The surface that the binder covered on the damage-inducible protein DinB, from Candidatus Sumerlaeota, was built from helices and neighbouring loops. The helices displayed histidines and glutamates among nonpolar side chains, and one loop carried aromatic and aliphatic residues around an aspartate.

Target sequence: MNDISPARFVLDFNTNALRTVRLVRTFTDADLDLRPGEGSMTTAEQFNHLCACHNFMRGVLEDESPTTELFHKSYDVSSVKAAIASLGGSIGQVQSAASRVTQGMWEEKISPFGLDWLMTRGQMAYLMIEHEVHHRGQLTVYARVAGHTPVNLYLPVDDTVLNI

Starting nanobody (VHH) sequence: EVQLQASGGGFVQPGGSLRLSCAASGATDNVFLSGWFRQAPGKEREFVSAIFWFNPGLHYYADSVKGRFTISRDNSKNTVYLQMNSLRAEDTATYYCAWLVELGSGELKSYWGQGTQVTVSS

All structures and outcomes described here were computed, and none was measured in an experiment. Residues are numbered sequentially along each chain, without an antibody numbering scheme. Each candidate was made by substitution in the parent sequence, the best nanobody up to that point.

The first candidate carried E102Q in the binder's CDR3. The starting design could not be placed reliably on the target, so E102 had no assignable partners. The substitution was predicted to weaken binding and was discarded. Glutamine removed a negative charge while preserving size, but this model was also uncertain, and no contact explained the loss.

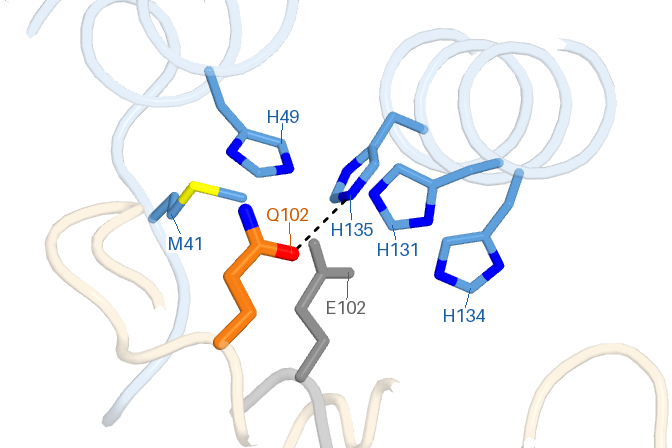
E102Q is shown with the old side chain in gray, the new one in orange, and target residues including H49, H131 and H135 in blue. The close-ups each come from a single predicted structure, whose polar contacts are dashed; the discussion ignores those that don't recur across predictions.

S105R replaced a small CDR3 serine, whose partners were likewise unknown, with a long cation. It was predicted to be neutral and was not kept. The nanobody still had no dependable position on the target.

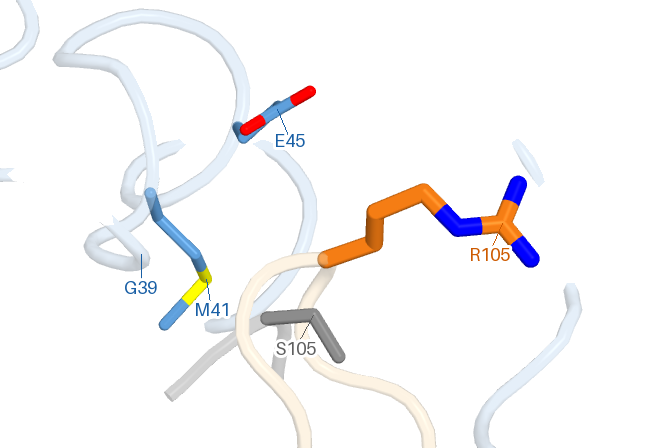
S105R is shown with target G39, M41 and E45.

L33W+S34D altered adjacent CDR1 residues, neither with defined contacts. This candidate ranked level with the parent sequence, which stayed in place. W33 lay against target F113, L115 and W117, while D34 found no consistent partner. An indole plausibly suited that nonpolar loop, yet the pair brought no net gain.

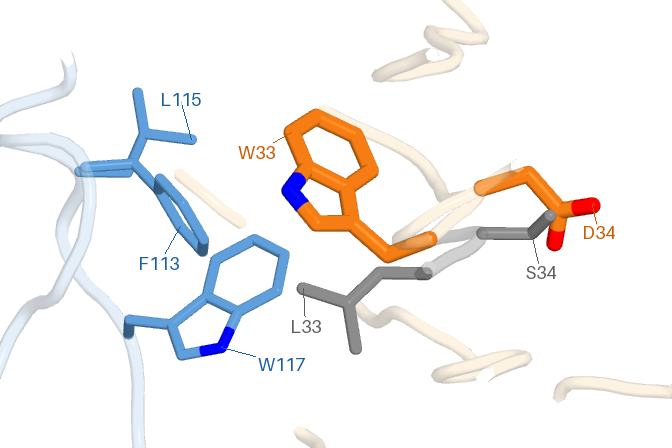
L33W+S34D is shown with target F113, L115 and W117.

L33I+F54G changed the branching of the CDR1 leucine and removed a CDR2 ring, again with no earlier contacts to compare. The ranking was essentially unchanged, and neither substitution was retained. I33 met target W117 and L127, and G54 only grazed target E130. Their separate effects could not be resolved.

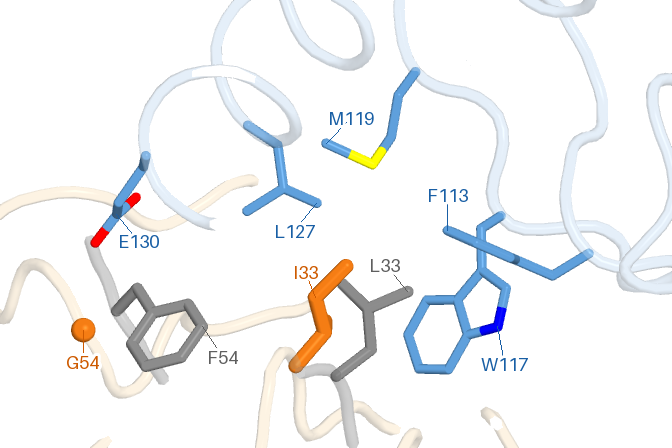
L33I+F54G is shown with target W117, L127 and E130.

E107K reversed the charge of a CDR3 residue whose surroundings were still undefined. It was predicted to strengthen binding and entered the parent sequence. K107 rested against target H72, and the nanobody now had an interpretable position. Lysine's long hydrocarbon stem may have supplied useful packing, or removing the acid may have been what mattered.

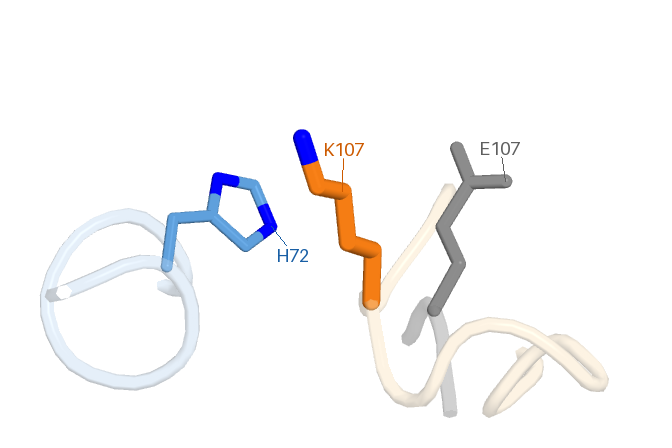
E107K is shown with target H72.

G104S+S105T+K109Y+S110L reworked CDR3 on both sides of that lysine. G104 had formed a backbone-to-backbone hydrogen bond with target M41, S105 had brushed the same methionine, and K109 and S110 had lacked stable partners. The set was predicted to stabilize the complex and was carried forward whole. Y109 packed against target H72 and L110 against target L115, whereas S104 only skimmed target G39, S40, M41 and E45, and T105 made no lasting contact. The new packing probably outweighed the lost hydrogen bond, although no single substitution could be credited.

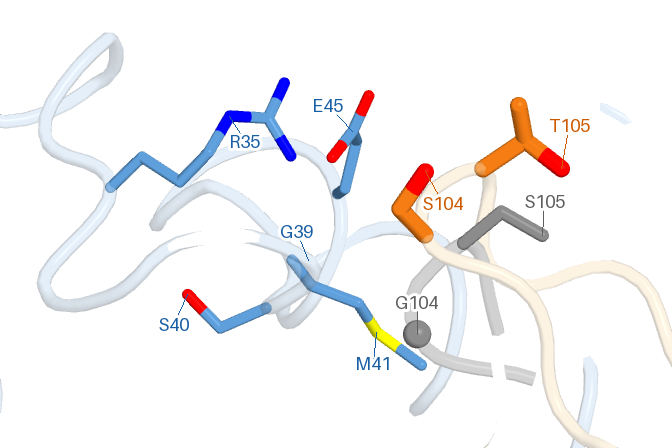
G104S+S105T is shown with target G39, S40, M41 and E45.

L33R put a charged side chain where the CDR1 leucine had packed against target F113 and W117. The candidate ranked far worse and was dropped. No reliable arrangement of the complex remained. The likely cause was the cost of stripping water from a guanidinium group in a nonpolar patch; tryptophan and isoleucine, tolerated earlier in combinations on a different parent sequence, were both hydrophobic.

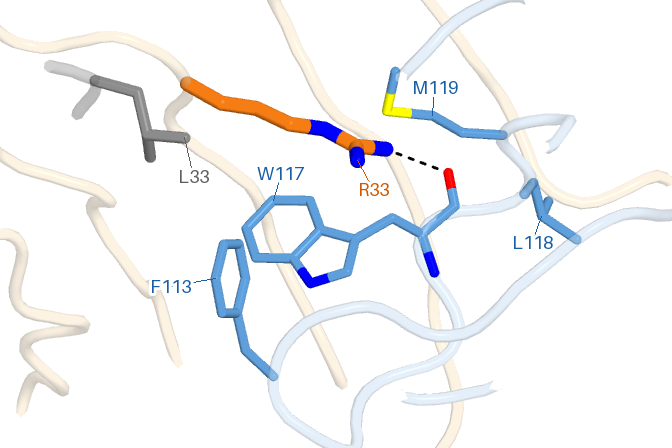
L33R is shown with target F113, W117, L118 and M119.

L33N+F52N+N55M+L108V spanned all the CDRs. L33 had contacted target F113 and W117, F52 had leaned on target L127, and N55 had hydrogen-bonded to target E130. L108 had covered target T68, F71 and F113, with its backbone bonded to target H72. The combination was predicted to be deleterious and was set aside. N33 retained only W117, N52 scarcely reached L127, and M55 traded the hydrogen bond for packing on L127. V108 kept just F71 and the backbone bond. Shrinking hydrophobic coverage probably cost more than a new contact between binder F47 and target D116 returned.

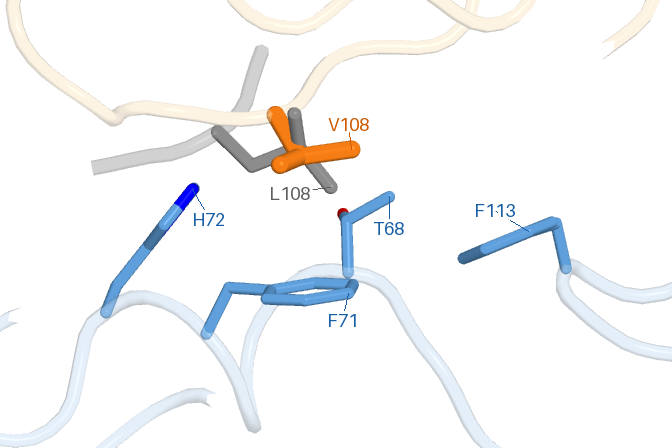
L108V is shown with target T68, F71, H72 and F113.

L100I moved a methyl branch in a CDR3 residue that had packed against target F113. Predicted binding strengthened, and this candidate became the parent sequence. I100 reached target W117 as well as F113, while binder L108 lost its contact with F113. Since leucine and isoleucine are isomers, the gain presumably came from shape, with the β-branched chain fitting the aromatic loop better.

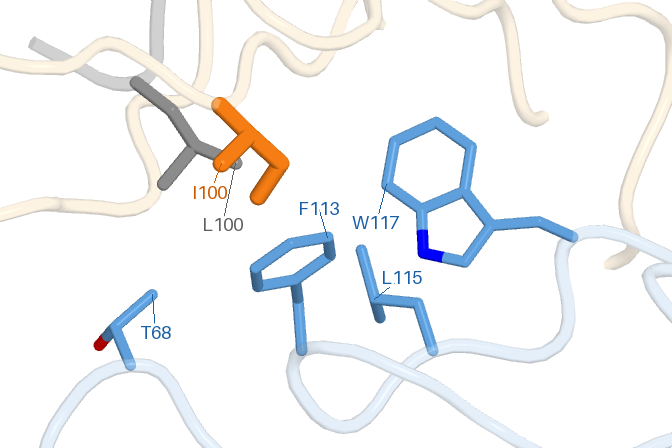
L100I is shown with target T68, F113, L115 and W117.

L103G removed a CDR3 side chain that had made no persistent contact with the target. The predicted effect was neutral, so leucine stayed. G103 also had no partner, and binder L108 regained target F113. The side chain at position 103 apparently contributed little.

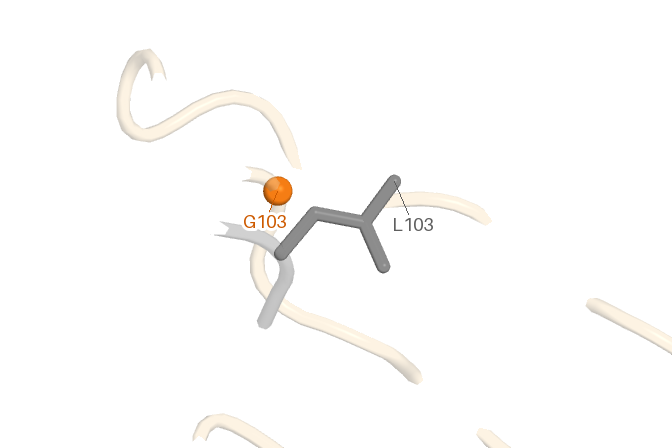
L103G is shown with no target residue near enough to be drawn.

L108Y enlarged the CDR3 residue that had lain on target T68 and F71 and hydrogen-bonded through its backbone to target H72. It was predicted to destabilize the complex and was rejected. Y108 preserved those interactions, added packing on target H49 and formed a hydrogen bond to target H131, so the contacts alone did not explain the result. The ring may have crowded binder residues already using those histidines.

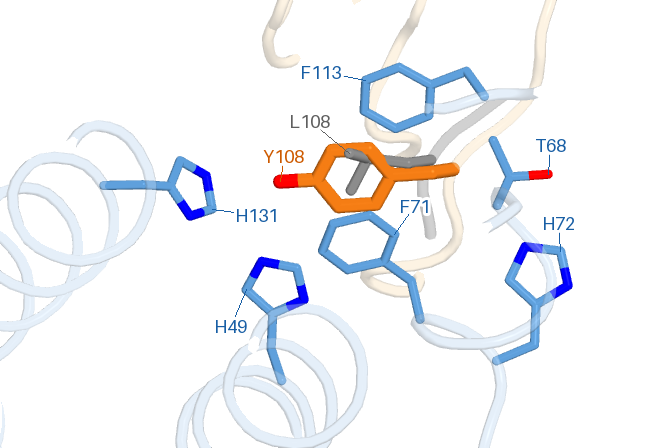
L108Y is shown with target H49, T68, F71, H72 and H131.

F32H exchanged one ring for another in CDR1, where phenylalanine had nestled against target F113, M128 and H131. This candidate ranked worse, and F32 was retained. H32 touched only H131, which suggested that the smaller, more polar imidazole was a poor match for the nonpolar part of the site.

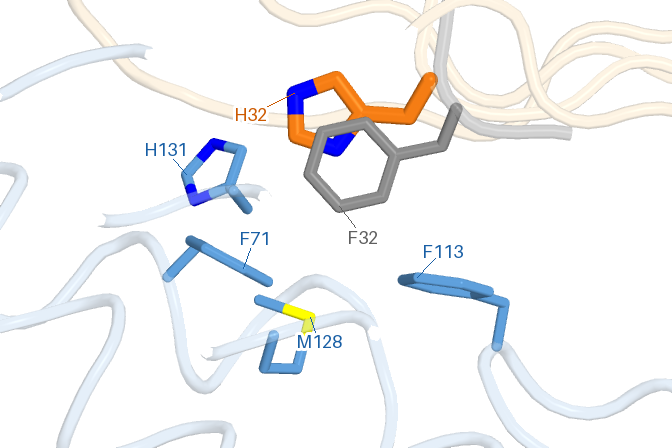
F32H is shown with target F71, F113, M128 and H131.

F52K+F54T+I100V+E102L altered CDR2 and CDR3 together. F52 had packed against target M119 and L127, F54 against target E130, H131 and H134, and I100 against target F113 and W117. E102 had rested on target H49 and hydrogen-bonded to target H49, H131 and H135. Binding was predicted to weaken greatly, and the parent sequence stood. The nanobody could no longer be positioned with confidence. Losing aromatic packing along with a carboxylate suited to histidine donors was a plausible cause, but the blame could not be apportioned.

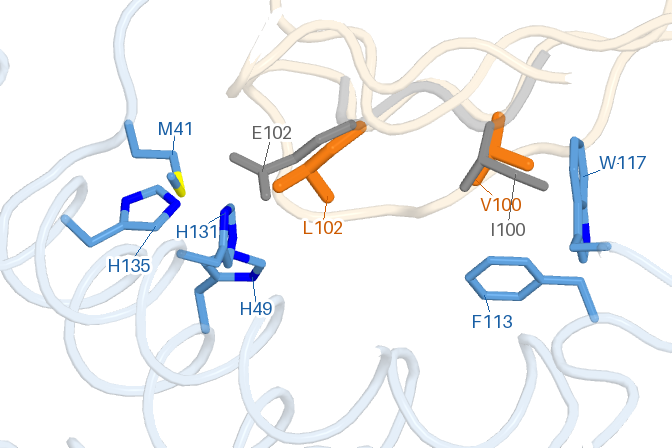
E102L+I100V is shown with target H49, F113, W117, H131 and H135.

The next candidate was F32Y+L33I+E102N+K107Y. F32 had contacted target F113, M128 and H131, L33 target F113 and W117, and K107 target H72, while E102 had bonded to the target's histidine cluster. It ranked worse and was not adopted. Y32 hydrogen-bonded to target H49 and H131 and packed on target F71 and H131, but N102 only brushed target M41, H49 and H135. I33 and Y107 kept their predecessors' partners, and binder L108 recovered target F113. The tyrosine hydroxyl probably could not make up for the glutamate's lost bonds, a reading consistent with the earlier result for E102Q alone.

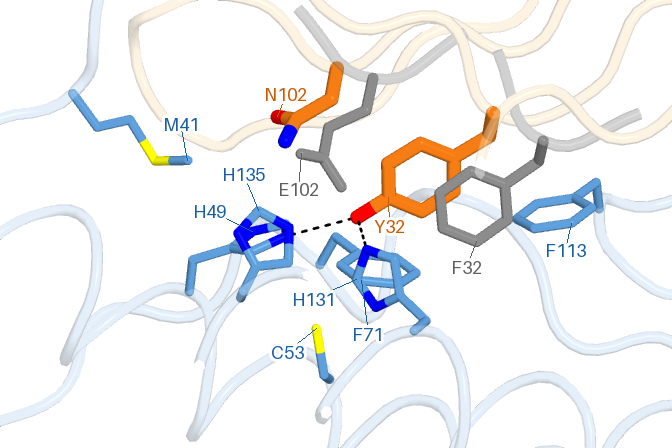
F32Y+E102N is shown with target H49, F71, H131 and H135.

N30S shortened a CDR1 residue that had hydrogen-bonded to target H134. The ranking hardly moved, and asparagine remained. S30 had no regular contact, so the bond was seemingly worth little, perhaps because water could replace it.

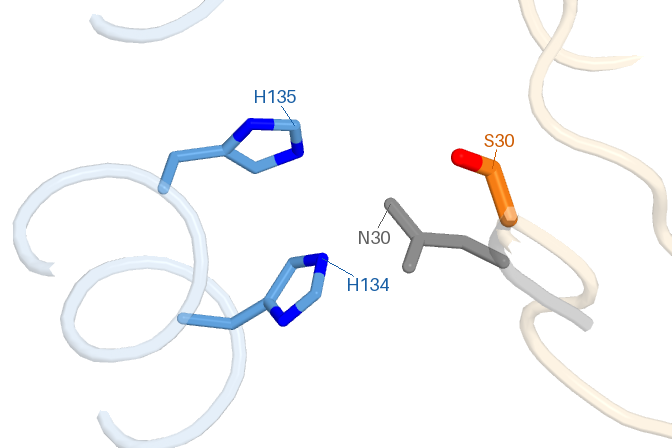
N30S is shown with target H134 and H135.

In G35S+F52N+L58T+I100V, the old residues had all faced nonpolar surface. G35 had grazed target W117, F52 had met target M119 and L127, L58 target L127, and I100 target F113 and W117. These substitutions were predicted to be deleterious together and were discarded. S35 made only glancing contact with target L115, as did N52 with L127; T58 lost touch, and V100 kept only F113. Binder L33, F37 and A50 also came away from target W117, so poorer enclosure of that tryptophan was a likely contributor.

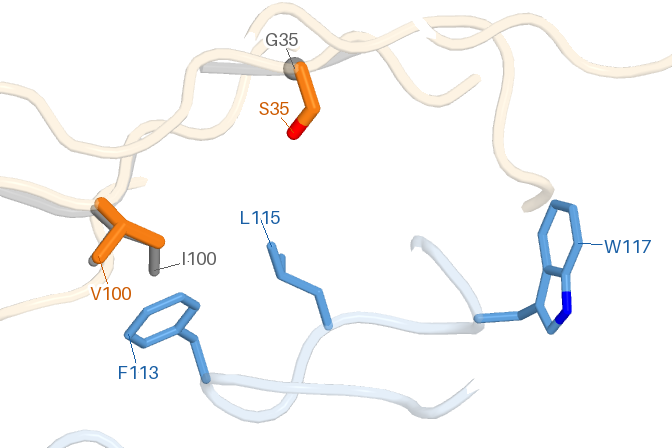
I100V+G35S is shown with target F113, L115 and W117.

N55S+L58S placed serines in CDR2, where N55 had by then only just reached target E130 and L58 had packed against target L127. The pair was predicted to be beneficial and was kept. S55 hydrogen-bonded to E130, while S58 had little contact with L127. Binder F52 gained target M124, and binder F37 lost target W117. The smaller side chains may have let CDR2 settle against the helix with a hydroxyl facing the carboxylate, though neither was tested alone.

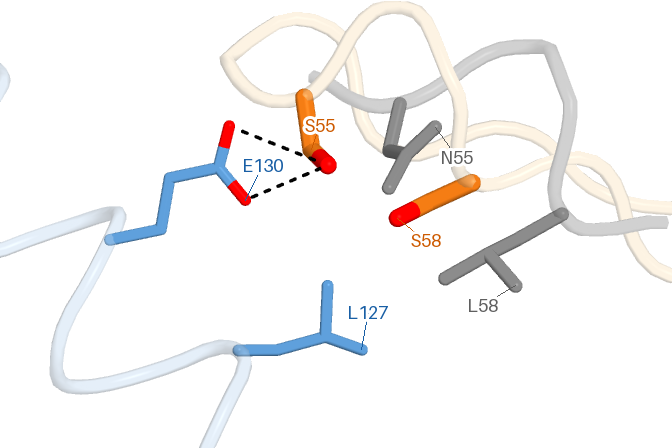
N55S+L58S is shown with target L127 and E130.

That candidate was the best overall. It carried N55S+L58S+L100I+G104S+S105T+E107K+K109Y+S110L, ranked far better than the starting nanobody, and had a confidently modelled interface.

Final sequence: EVQLQASGGGFVQPGGSLRLSCAASGATDNVFLSGWFRQAPGKEREFVSAIFWFSPGSHYYADSVKGRFTISRDNSKNTVYLQMNSLRAEDTATYYCAWIVELSTGKLYLYWGQGTQVTVSS

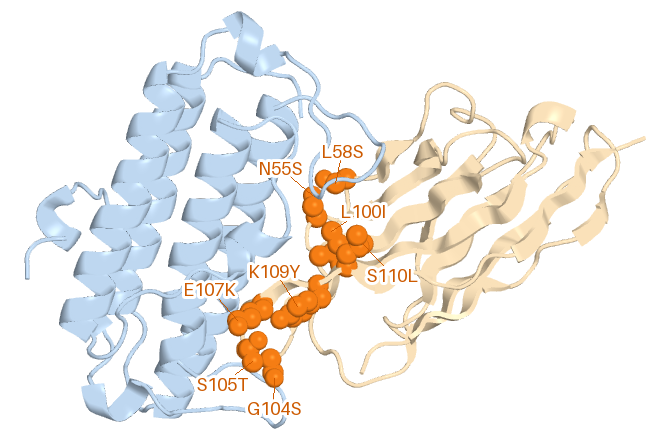
The whole final complex is shown with the target in pale blue, the binder in pale orange, and side chains that differ from the start as orange spheres.

Taken together, the predictions favored hydrophobic coverage of the target loop bearing F113, L115 and W117. Binder L33, I100 and L110 supplied aliphatic surface, with isoleucine preferred to leucine at position 100. The nanobody's framework added F37, F47 and W112, along with a salt bridge from R45 to target D116. Phenylalanines at binder positions 32, 52 and 54 covered the target helix from M124 to H134, although only F32 was tested in isolation. Beside target T68, F71 and H72, the favored binder arrangement was lysine at 107, leucine at 108 and, as part of a group, tyrosine at 109.

Among polar contacts, the models favored a glutamate at binder position 102 facing target H49, H131 and H135 and, less certainly, a small hydrogen-bond donor at 55 facing target E130. Binder positions 30 and 103 tolerated smaller residues. The changes to avoid were arginine at 33, histidine at 32, tyrosine at 108, loss of the carboxylate at 102, and combinations that put a polar residue at 52 while thinning the nonpolar packing nearby.